The target is a DUF427 domain-containing protein: MAIAKWNGVVLAESESVKEIEGNLYFPPESVNKEYLRESDTRSTCPWKGLAHYFDIVVNGEDNNDAAWSYPEPKEAAKEITGHFAFWKGVEVIP

The starting antibody Fv, numbered sequentially along each chain, is: VH: EVKLVESGGGLVQPGGSLRLSCATSGFTFGLPRDAWVRQPPGKALEWLAFIVEGEDEDTTDYSASVKGRFTISRDNSQSILYLQMNTLRAEDSATYYCARKELSGPIKEYWGQGTLVTVSA VL: QVLMTQTPLSLPVSLGDQASISCRSSQSLPHHPDNGNLEWYLQKPGQSPKLLIYKVSTRASGVPDRFSGSGSGTDFTLKISRVEAEDLGVYYCFQAVESPYTFGGGTKLEIK

Predicted structure:
Amino acid sequence: MAIAKWNGVVLAESESVKEIEGNLYFPPESVNKEYLRESDTRSTCPWKGLAHYFDIVVNGEDNNDAAWSYPEPKEAAKEITGHFAFWKGVEVIP
Amino acid sequence: EVKLVESGGGLVQPGGSLRLSCATSGFTFGLPRDAWVRQPPGKALEWLAFIVEGEDEDTTDYSASVKGRFTISRDNSQSILYLQMNTLRAEDSATYYCARKELSGPIKEYWGQGTLVTVSA
Amino acid sequence: QVLMTQTPLSLPVSLGDQASISCRSSQSLPHHPDNGNLEWYLQKPGQSPKLLIYKVSTRASGVPDRFSGSGSGTDFTLKISRVEAEDLGVYYCFQAVESPYTFGGGTKLEIK
Repeated sequence: MAIAKWNGVVLAESESVKEIEGNLYFPPESVNKEYLRESDTRSTCPWKGLAHYFDIVVNGEDNNDAAWSYPEPKEAAKEITGHFAFWKGVEVIP
Repeated sequence: EVKLVESGGGLVQPGGSLRLSCATSGFTFGLPRDAWVRQPPGKALEWLAFIVEGEDEDTTDYSASVKGRFTISRDNSQSILYLQMNTLRAEDSATYYCARKELSGPIKEYWGQGTLVTVSA
Repeated sequence: QVLMTQTPLSLPVSLGDQASISCRSSQSLPHHPDNGNLEWYLQKPGQSPKLLIYKVSTRASGVPDRFSGSGSGTDFTLKISRVEAEDLGVYYCFQAVESPYTFGGGTKLEIK
């Protein structure tokens, strides 16, 4: 059971995470999207494709660009389509 | 025991072709990103290409110095990574290494011992 | 393409010294845990390169804690707190953020 937590709330919880390059990717259905606000930030991975970023908003506090996801990844990363990963002080417990 | 072994290097004339092989063994599964890297004698490392296998098509890219002349490919049935080198030039003379970065799980990286390619008239 | 510039080209040291190697990129390299970060490699004489540090500051398995990486943006540093004989060789930084991926020019760590 993997858990992602920040600022007193559980952002995601799943037994079905994918670990890629040391990052835990949570299935989209396991993520509490009420705490996420889409950002205009983008990055491109040469083999995963275009990443979308999200701010985490909890109790009026923002953690900008603290989550990312590949909604339309390249073929090699198809297994993490729409999955979310977290950083920037988000506690990720495997 | 994970092992990568390059072969196929040698002496070739300018304009010629050569195919390097990288035999991989001891890997059980995963999502590898395989690469070729070269090093001219006494000089810095130069990344050449990567391949990440997809279901329908692979993702590859190349350094500008070899794009259009070199092709990275992989035969999973034999566990062999290839580098096809066409239109060879004197500046392609180098030791060529294959490398594998295991992308599934924590990052692990493995290198072969290198194979020497000499392009000379 | 992202140019990686290493300084110094040669770093003579005595055993037990602290060593510091700098790597500068021609464009900002975002620091995020996704992938394609700044890496450091050591190539000992007659050997293949070996990964030391990935994601700017994370030591690869088996790498002693006297090695540390730091930096952000365009400026990155590898430090060795107490140089041992087994640390001698050529150090390379490497960016795997934007393809084509690129190595720095190398820094030779050698005995004074």

All structures and binding effects described here are computed, and none has been measured at the bench.

Round 1 pairs heavy p.Leu103Ala with heavy p.Pro106Phe in CDR-H3. The leucine rests against target Glu21 and Trp47, while the proline grazes target Glu19. The modelled interface deteriorates, so the starting design remains the current lead. Alanine keeps a backbone hydrogen bond to Glu21 but no longer reaches Trp47, and phenylalanine finds no steady partner. Lost hydrophobic contact may contribute.

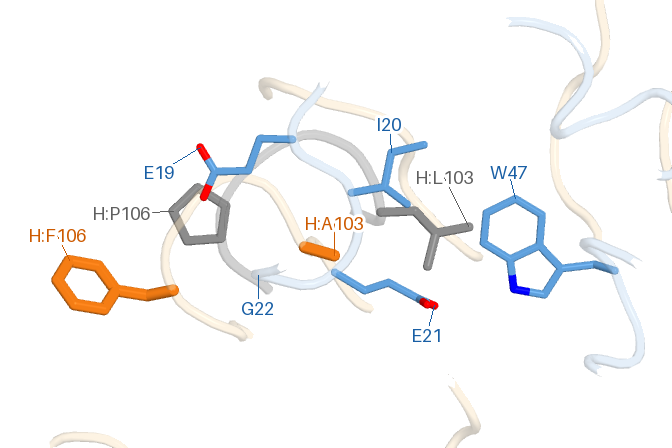
Heavy p.Leu103Ala and p.Pro106Phe, with old side chains gray, new ones orange, and target Glu19, Ile20, Glu21, Gly22 and Trp47 blue. Only one of the repeated predictions is pictured each time, with dashes for its possible hydrogen bonds; a bond that most other predictions lack is treated as absent in the text.

Round 2 makes heavy p.Arg33Leu in CDR-H1, where arginine brushes target Glu21 and Trp47. This design is predicted to bind better and becomes the current lead. Leucine only skims Trp47, and light Asn35 gains a hydrogen bond to the backbone of target Thr44. A nonpolar side chain may suit the tryptophan's surroundings.

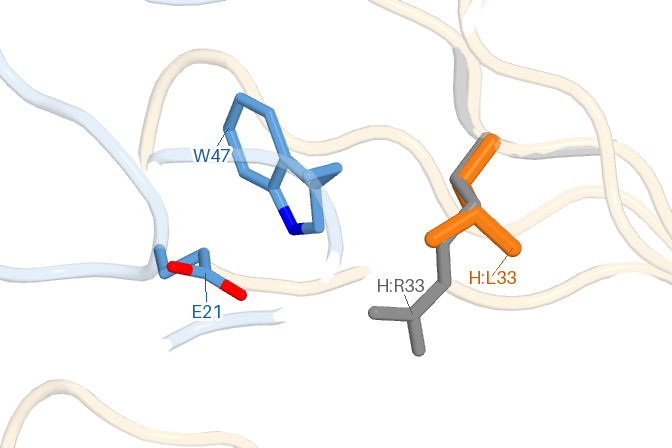
Heavy p.Arg33Leu beside target Glu21 and Trp47.

Round 3 combines heavy p.Leu33Gly, p.Thr59Pro, p.Ser104Leu and p.Pro106Arg. The first two positions touch target Trp47, and the others graze target Glu19. Predicted binding is far worse. Gly33 and Pro59 make no steady contact, and heavy Glu55 loses its salt bridge to target Lys78, perhaps because proline disturbs CDR-H2.

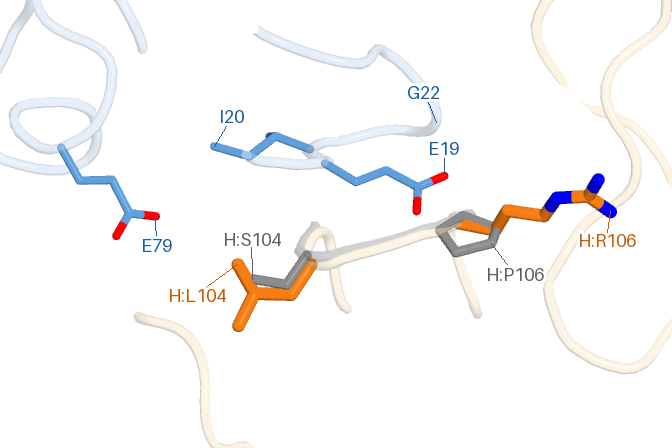
Heavy p.Ser104Leu and p.Pro106Arg near target Glu19, Ile20, Gly22 and Glu79.

Round 4 changes three neighbours of target Trp47 through heavy p.Leu31Gly, p.Thr59Leu and p.Leu103Pro, and adds light p.Asp34Gly. That CDR-L1 aspartate forms a salt bridge with target Lys48 and hydrogen bonds with target Asn23, Tyr25, Trp68 and Tyr70. The design is predicted to bind worse. Light Gly34 offers only a backbone bond to Tyr70, and heavy Gly31 loses Trp47. Either missing side chain could matter.

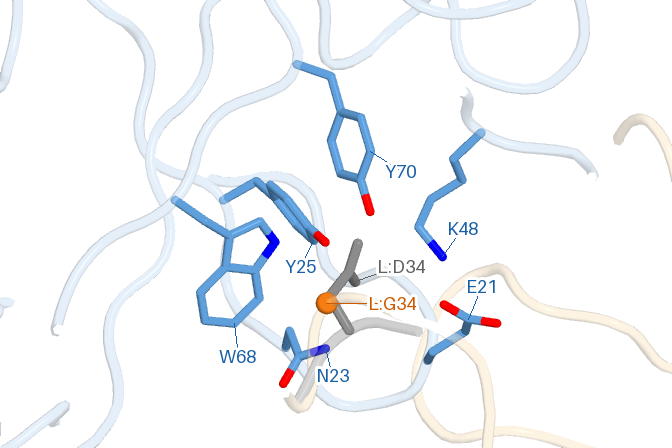
Light p.Asp34Gly among target Asn23, Tyr25, Lys48, Trp68 and Tyr70.

Round 5 brings heavy p.Leu33Asn, p.Val52Gln, p.Leu103Met and p.Pro106Val. The first three positions touch target Trp47, and the proline skims target Glu19 and Gly22. The modelled interface deteriorates sharply. Asn33 loses its light touch and heavy Glu55 nears the like-charged target Glu75, but the other contacts persist, leaving the size of the drop unexplained.

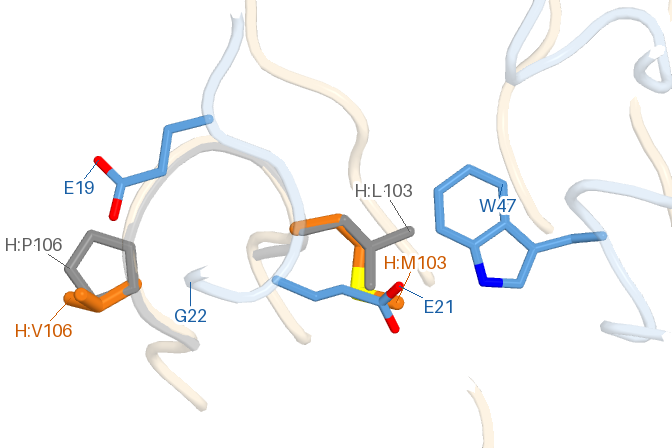
Heavy p.Leu103Met and p.Pro106Val with target Glu19, Glu21, Gly22 and Trp47.

Round 6 tries heavy p.Leu33Asn, p.Gly54Thr and p.Thr59Leu with light p.Asn35Glu. Heavy Leu33 and Thr59 touch target Trp47, Gly54 grazes target Glu75 and Ala76, and light Asn35 engages target Thr44 and Cys45. The result is predicted to bind far worse. Heavy Asn33 and Thr54 lack steady contacts, Leu59 shifts to target Pro46, and light Glu35 merely brushes Thr44. Glutamate cannot donate a side-chain hydrogen bond as asparagine can, which may contribute.

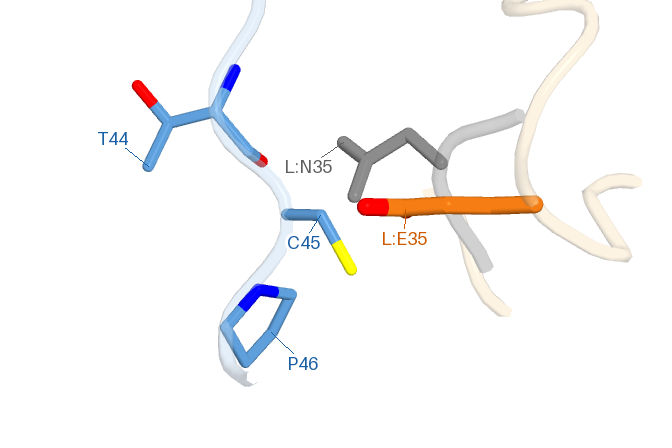
Light p.Asn35Glu beside target Thr44, Cys45 and Pro46.

Round 7 joins heavy p.Asp56Asn and p.Leu103Phe to light p.His32Thr and p.Pro33Thr. On the target, the aspartate meets Glu75, the leucine Glu21 and Trp47, and the light pair a patch including Tyr53, Trp68 and Trp87. Predicted binding falls steeply. Both heavy positions keep their partners, but light Thr32 disengages and Thr33 retains only Trp87. The original rings may fit this aromatic patch better.

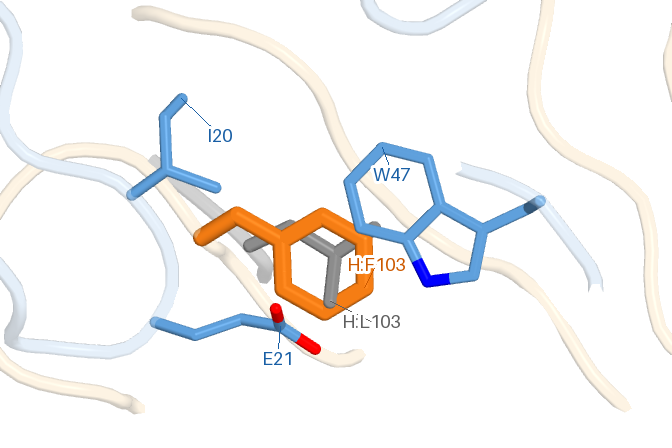
Heavy p.Leu103Phe with target Ile20, Glu21 and Trp47.

Round 8 introduces heavy p.Leu33His, p.Gly105Asn and p.Pro106Ser, plus light p.Asp34Asn. The leucine and proline touch the target lightly, the glycine bonds backbone to backbone with target Glu19, Glu21 and Gly22, and the aspartate pairs with target Lys48. The modelled interface deteriorates greatly. Heavy Asn105 hydrogen-bonds only to Glu19, and neutral light Asn34 changes several partners and forfeits the salt bridge. Both losses are plausible causes.

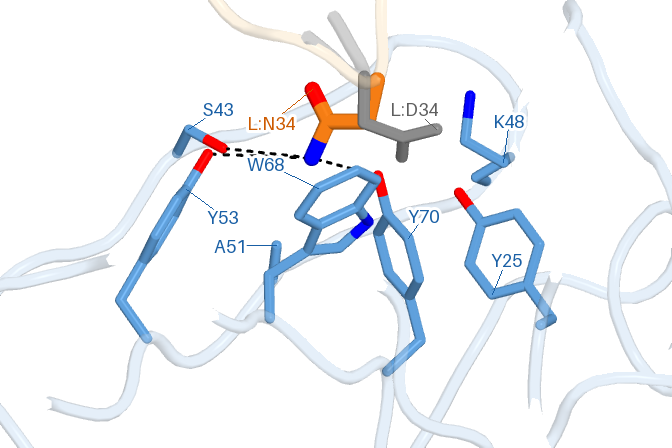
Light p.Asp34Asn among target Tyr25, Ser43, Lys48, Tyr53, Trp68 and Tyr70.

Round 9 makes heavy p.Lys108Arg and light p.Ala96Ser, at CDR3 positions with no steady target contact. Predicted binding is about the same, and neither substitution is kept. The new residues also stay clear of the target, and two hydrogen bonds lost from CDR-L1 have no evident cost.

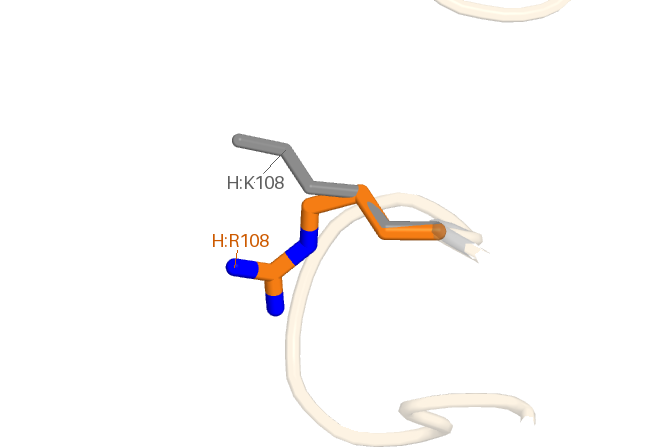
Heavy p.Lys108Arg, with no target residue close enough to draw.

Round 10 tests heavy p.Asp56Tyr alone. This CDR-H2 aspartate lies against target Glu75, acid beside acid, and bonds to it through its backbone. The modelled interface holds level, and the current lead stays. Tyrosine keeps both the packing and the bond, suggesting that side-chain identity matters little here, though lost light-chain contacts could mask a benefit.

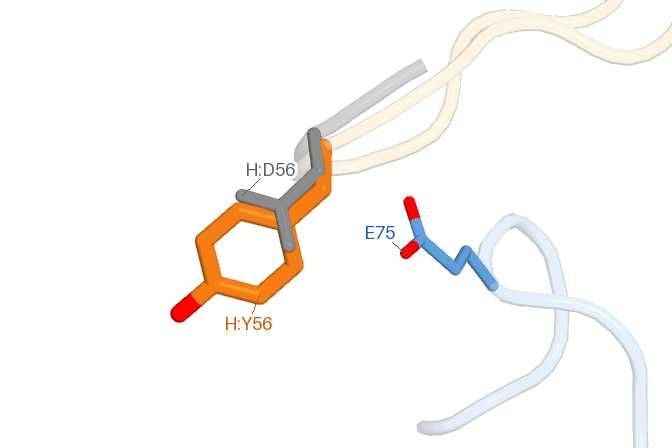
Heavy p.Asp56Tyr beside target Glu75.

Round 11 couples heavy p.Leu103Glu with light p.Asn35Gln. The leucine contacts target Glu21 and Trp47, the asparagine target Thr44 and Cys45. This design is predicted to bind much worse. Glu103 leaves Trp47 and puts negative charge beside Glu21, heavy Gly105 loses its backbone bonds, and light Gln35 slips off Cys45. Repulsion may be displacing CDR-H3.

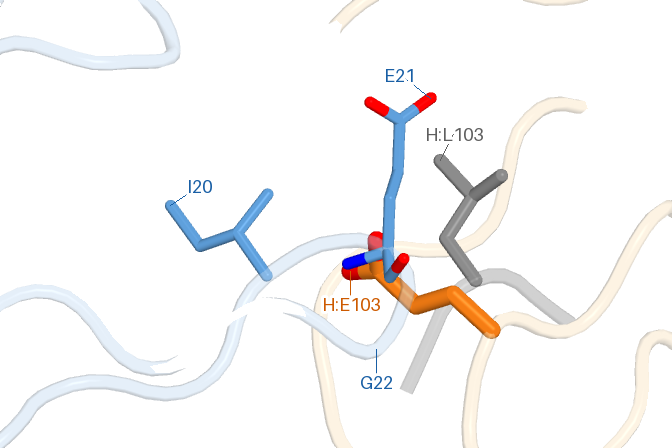
Heavy p.Leu103Glu near target Ile20, Glu21 and Gly22, with the old binder laid onto the new pose.

Round 12 makes heavy p.Glu57Gln, where the backbone bonds to target Glu75. Predicted binding is essentially unchanged, so glutamate stays. Glutamine makes the same bond, as expected of an interaction that does not use the side chain.

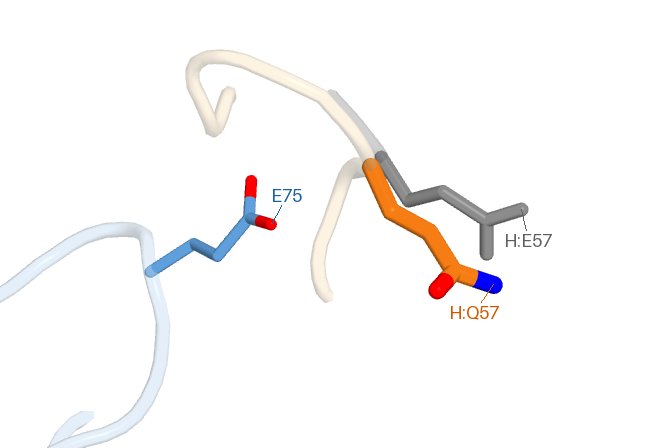
Heavy p.Glu57Gln beside target Glu75.

Round 13 applies heavy p.Leu33Arg, p.Glu53Asp, p.Lys101Leu and p.Glu109Asp. Leu33 grazes target Trp47 and Glu53 target Ala76, while the others have no steady contact. The modelled interface deteriorates. Contacts change little, although Arg33 again brushes target Glu21. Undoing round 2 is a reasonable suspect, but the other substitutions cannot be excluded.

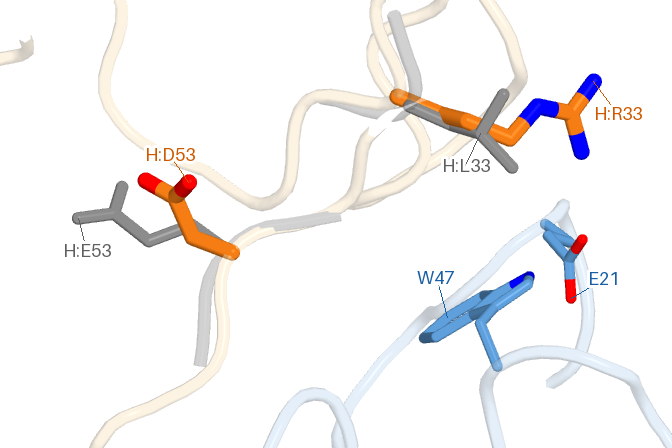
Heavy p.Leu33Arg and p.Glu53Asp with target Glu21 and Trp47.

Round 14 isolates heavy p.Leu103Phe, replacing the leucine that lies against target Glu21 and Trp47. It is predicted to bind far worse. Phenylalanine keeps those partners and adds target Ile20, while heavy Glu55 nears target Glu75. The contacts offer no clear explanation, though the rigid ring may fit poorly. This substitution could also account for much of round 7.

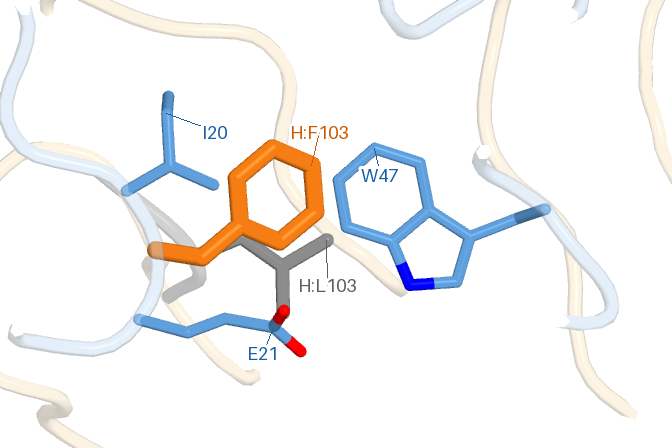
Heavy p.Leu103Phe beside target Ile20, Glu21 and Trp47.

Round 15 combines heavy p.Asp56Tyr with light p.His32Arg, p.Asn35Ile and p.Gly36Pro. On the target, the aspartate meets Glu75, the histidine Ser43, Tyr53 and Trp87, and the asparagine Thr44 and Cys45; the glycine has no steady partner. The modelled interface improves, and all four substitutions enter the current lead.

Light Arg32 hydrogen-bonds to target Ser43 and the Thr44 backbone, light Ile35 rests on target Cys45, and light Pro36 grazes target Glu21. Since heavy Tyr56 alone makes little difference, the gain probably comes from CDR-L1. A long hydrogen-bond donor, a nonpolar partner for cysteine and a stiffer loop could each help.

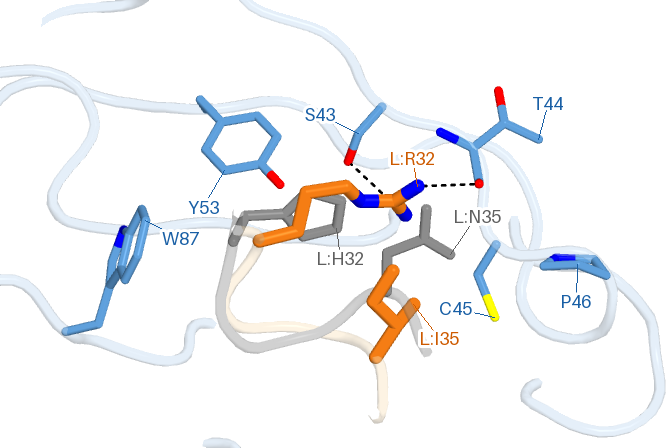
Light p.His32Arg and p.Asn35Ile with target Ser43, Thr44, Cys45, Pro46, Tyr53 and Trp87.

Round 16 makes light p.His31Asp and p.Asn37Tyr. The histidine lies against target Trp87, and the asparagine has no steady contact. The design is predicted to bind better and becomes the current lead. Asp31 still meets Trp87, and Tyr37 stays clear of the target. Elsewhere, heavy Thr59 gains target Pro46 and a hydrogen bond to target Lys74 as some other contacts lapse, so the benefit may be indirect.

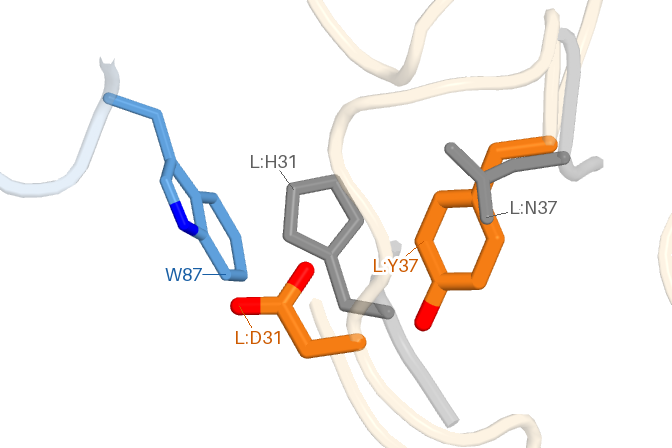
Light p.His31Asp and p.Asn37Tyr with target Trp87.

Round 17 tries heavy p.Phe50Ile, p.Glu53Met and p.Glu57Gln with light p.Tyr54Ser in the framework. Phe50 rests on target Pro46, the glutamates skim target Ala76 and Glu75, and the tyrosine brushes target Glu21 and Gly22. Predicted binding worsens. Heavy Gln57 gains a backbone bond to Glu75, but heavy Ile50 and light Ser54 lose contact, and heavy Thr59 loses its recent gains. Removing two aromatic rings may loosen the fit.

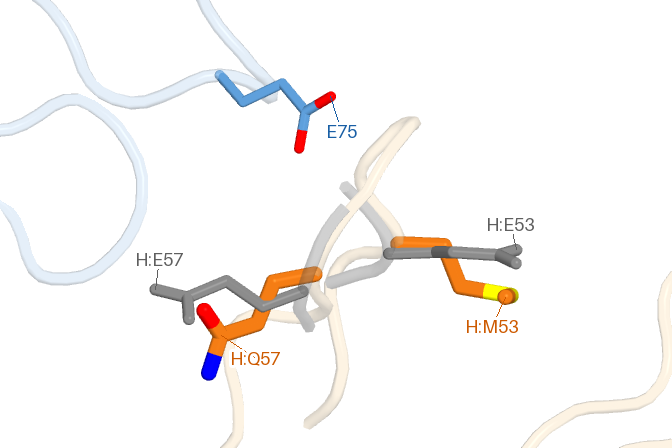
Heavy p.Glu57Gln and p.Glu53Met with target Glu75.

Round 18 pairs heavy p.Val52Phe with heavy p.Gly105Ser. The valine touches target Trp47, and the glycine bonds to the backbone of target Glu19, Glu21 and Gly22. The modelled interface deteriorates severely. Phe52 keeps Trp47 and adds target Ala76, whereas Ser105 contacts only Glu19. As in round 8, a side chain here may obstruct the close approach of the backbones.

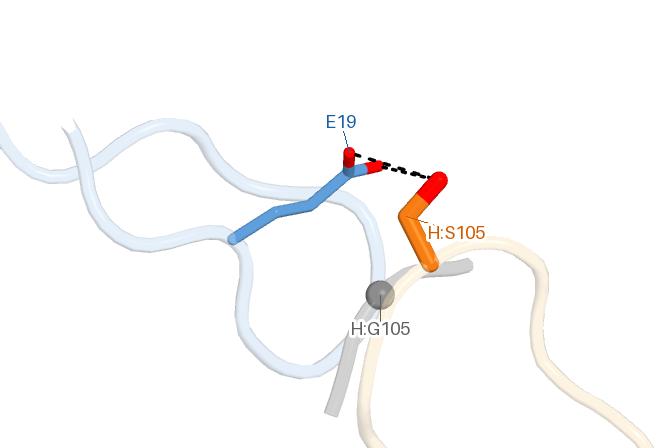
Heavy p.Gly105Ser beside target Glu19.

The best design comes from round 16 and is predicted to bind far better than the start, with a confidently modelled interface. It carries heavy p.Arg33Leu and p.Asp56Tyr, and light p.His31Asp, p.His32Arg, p.Asn35Ile, p.Gly36Pro and p.Asn37Tyr.

Its sequence is: VH: EVKLVESGGGLVQPGGSLRLSCATSGFTFGLPLDAWVRQPPGKALEWLAFIVEGEYEDTTDYSASVKGRFTISRDNSQSILYLQMNTLRAEDSATYYCARKELSGPIKEYWGQGTLVTVSA VL: QVLMTQTPLSLPVSLGDQASISCRSSQSLPDRPDIPYLEWYLQKPGQSPKLLIYKVSTRASGVPDRFSGSGSGTDFTLKISRVEAEDLGVYYCFQAVESPYTFGGGTKLEIK

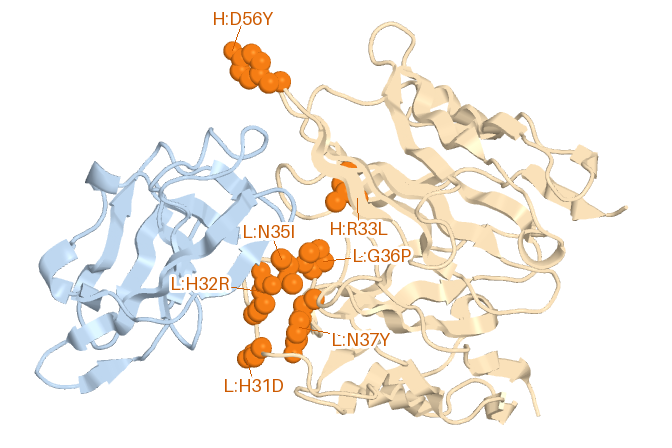
The whole complex, with the target pale blue, the binder pale orange and side chains changed from the start as orange spheres.

Against this target, the predictions favor a CDR-H3 that pairs its backbone with target Glu19, Glu21 and Gly22, using leucine at heavy 103 and glycine at heavy 105. Around target Pro46 and Trp47 they favor a largely nonpolar surface of heavy Leu31, Leu33, Phe50, Val52 and Thr59. Heavy Glu55 supplies an acid for target Lys78, while heavy 56 and 57 tolerate the substitutions tested alone.

In CDR-L1, the favored combination is Arg32 as a donor to target Thr44, Pro33 against the target's aromatic patch, Asp34 beside target Lys48 and Tyr70, and hydrophobic Ile35 on target Cys45. The clearest things to avoid are phenylalanine at heavy 103 and arginine at heavy 33. Combined substitutions also argue, less directly, against an acid at heavy 103 or light 35, a side chain at heavy 105, and the loss of light Asp34.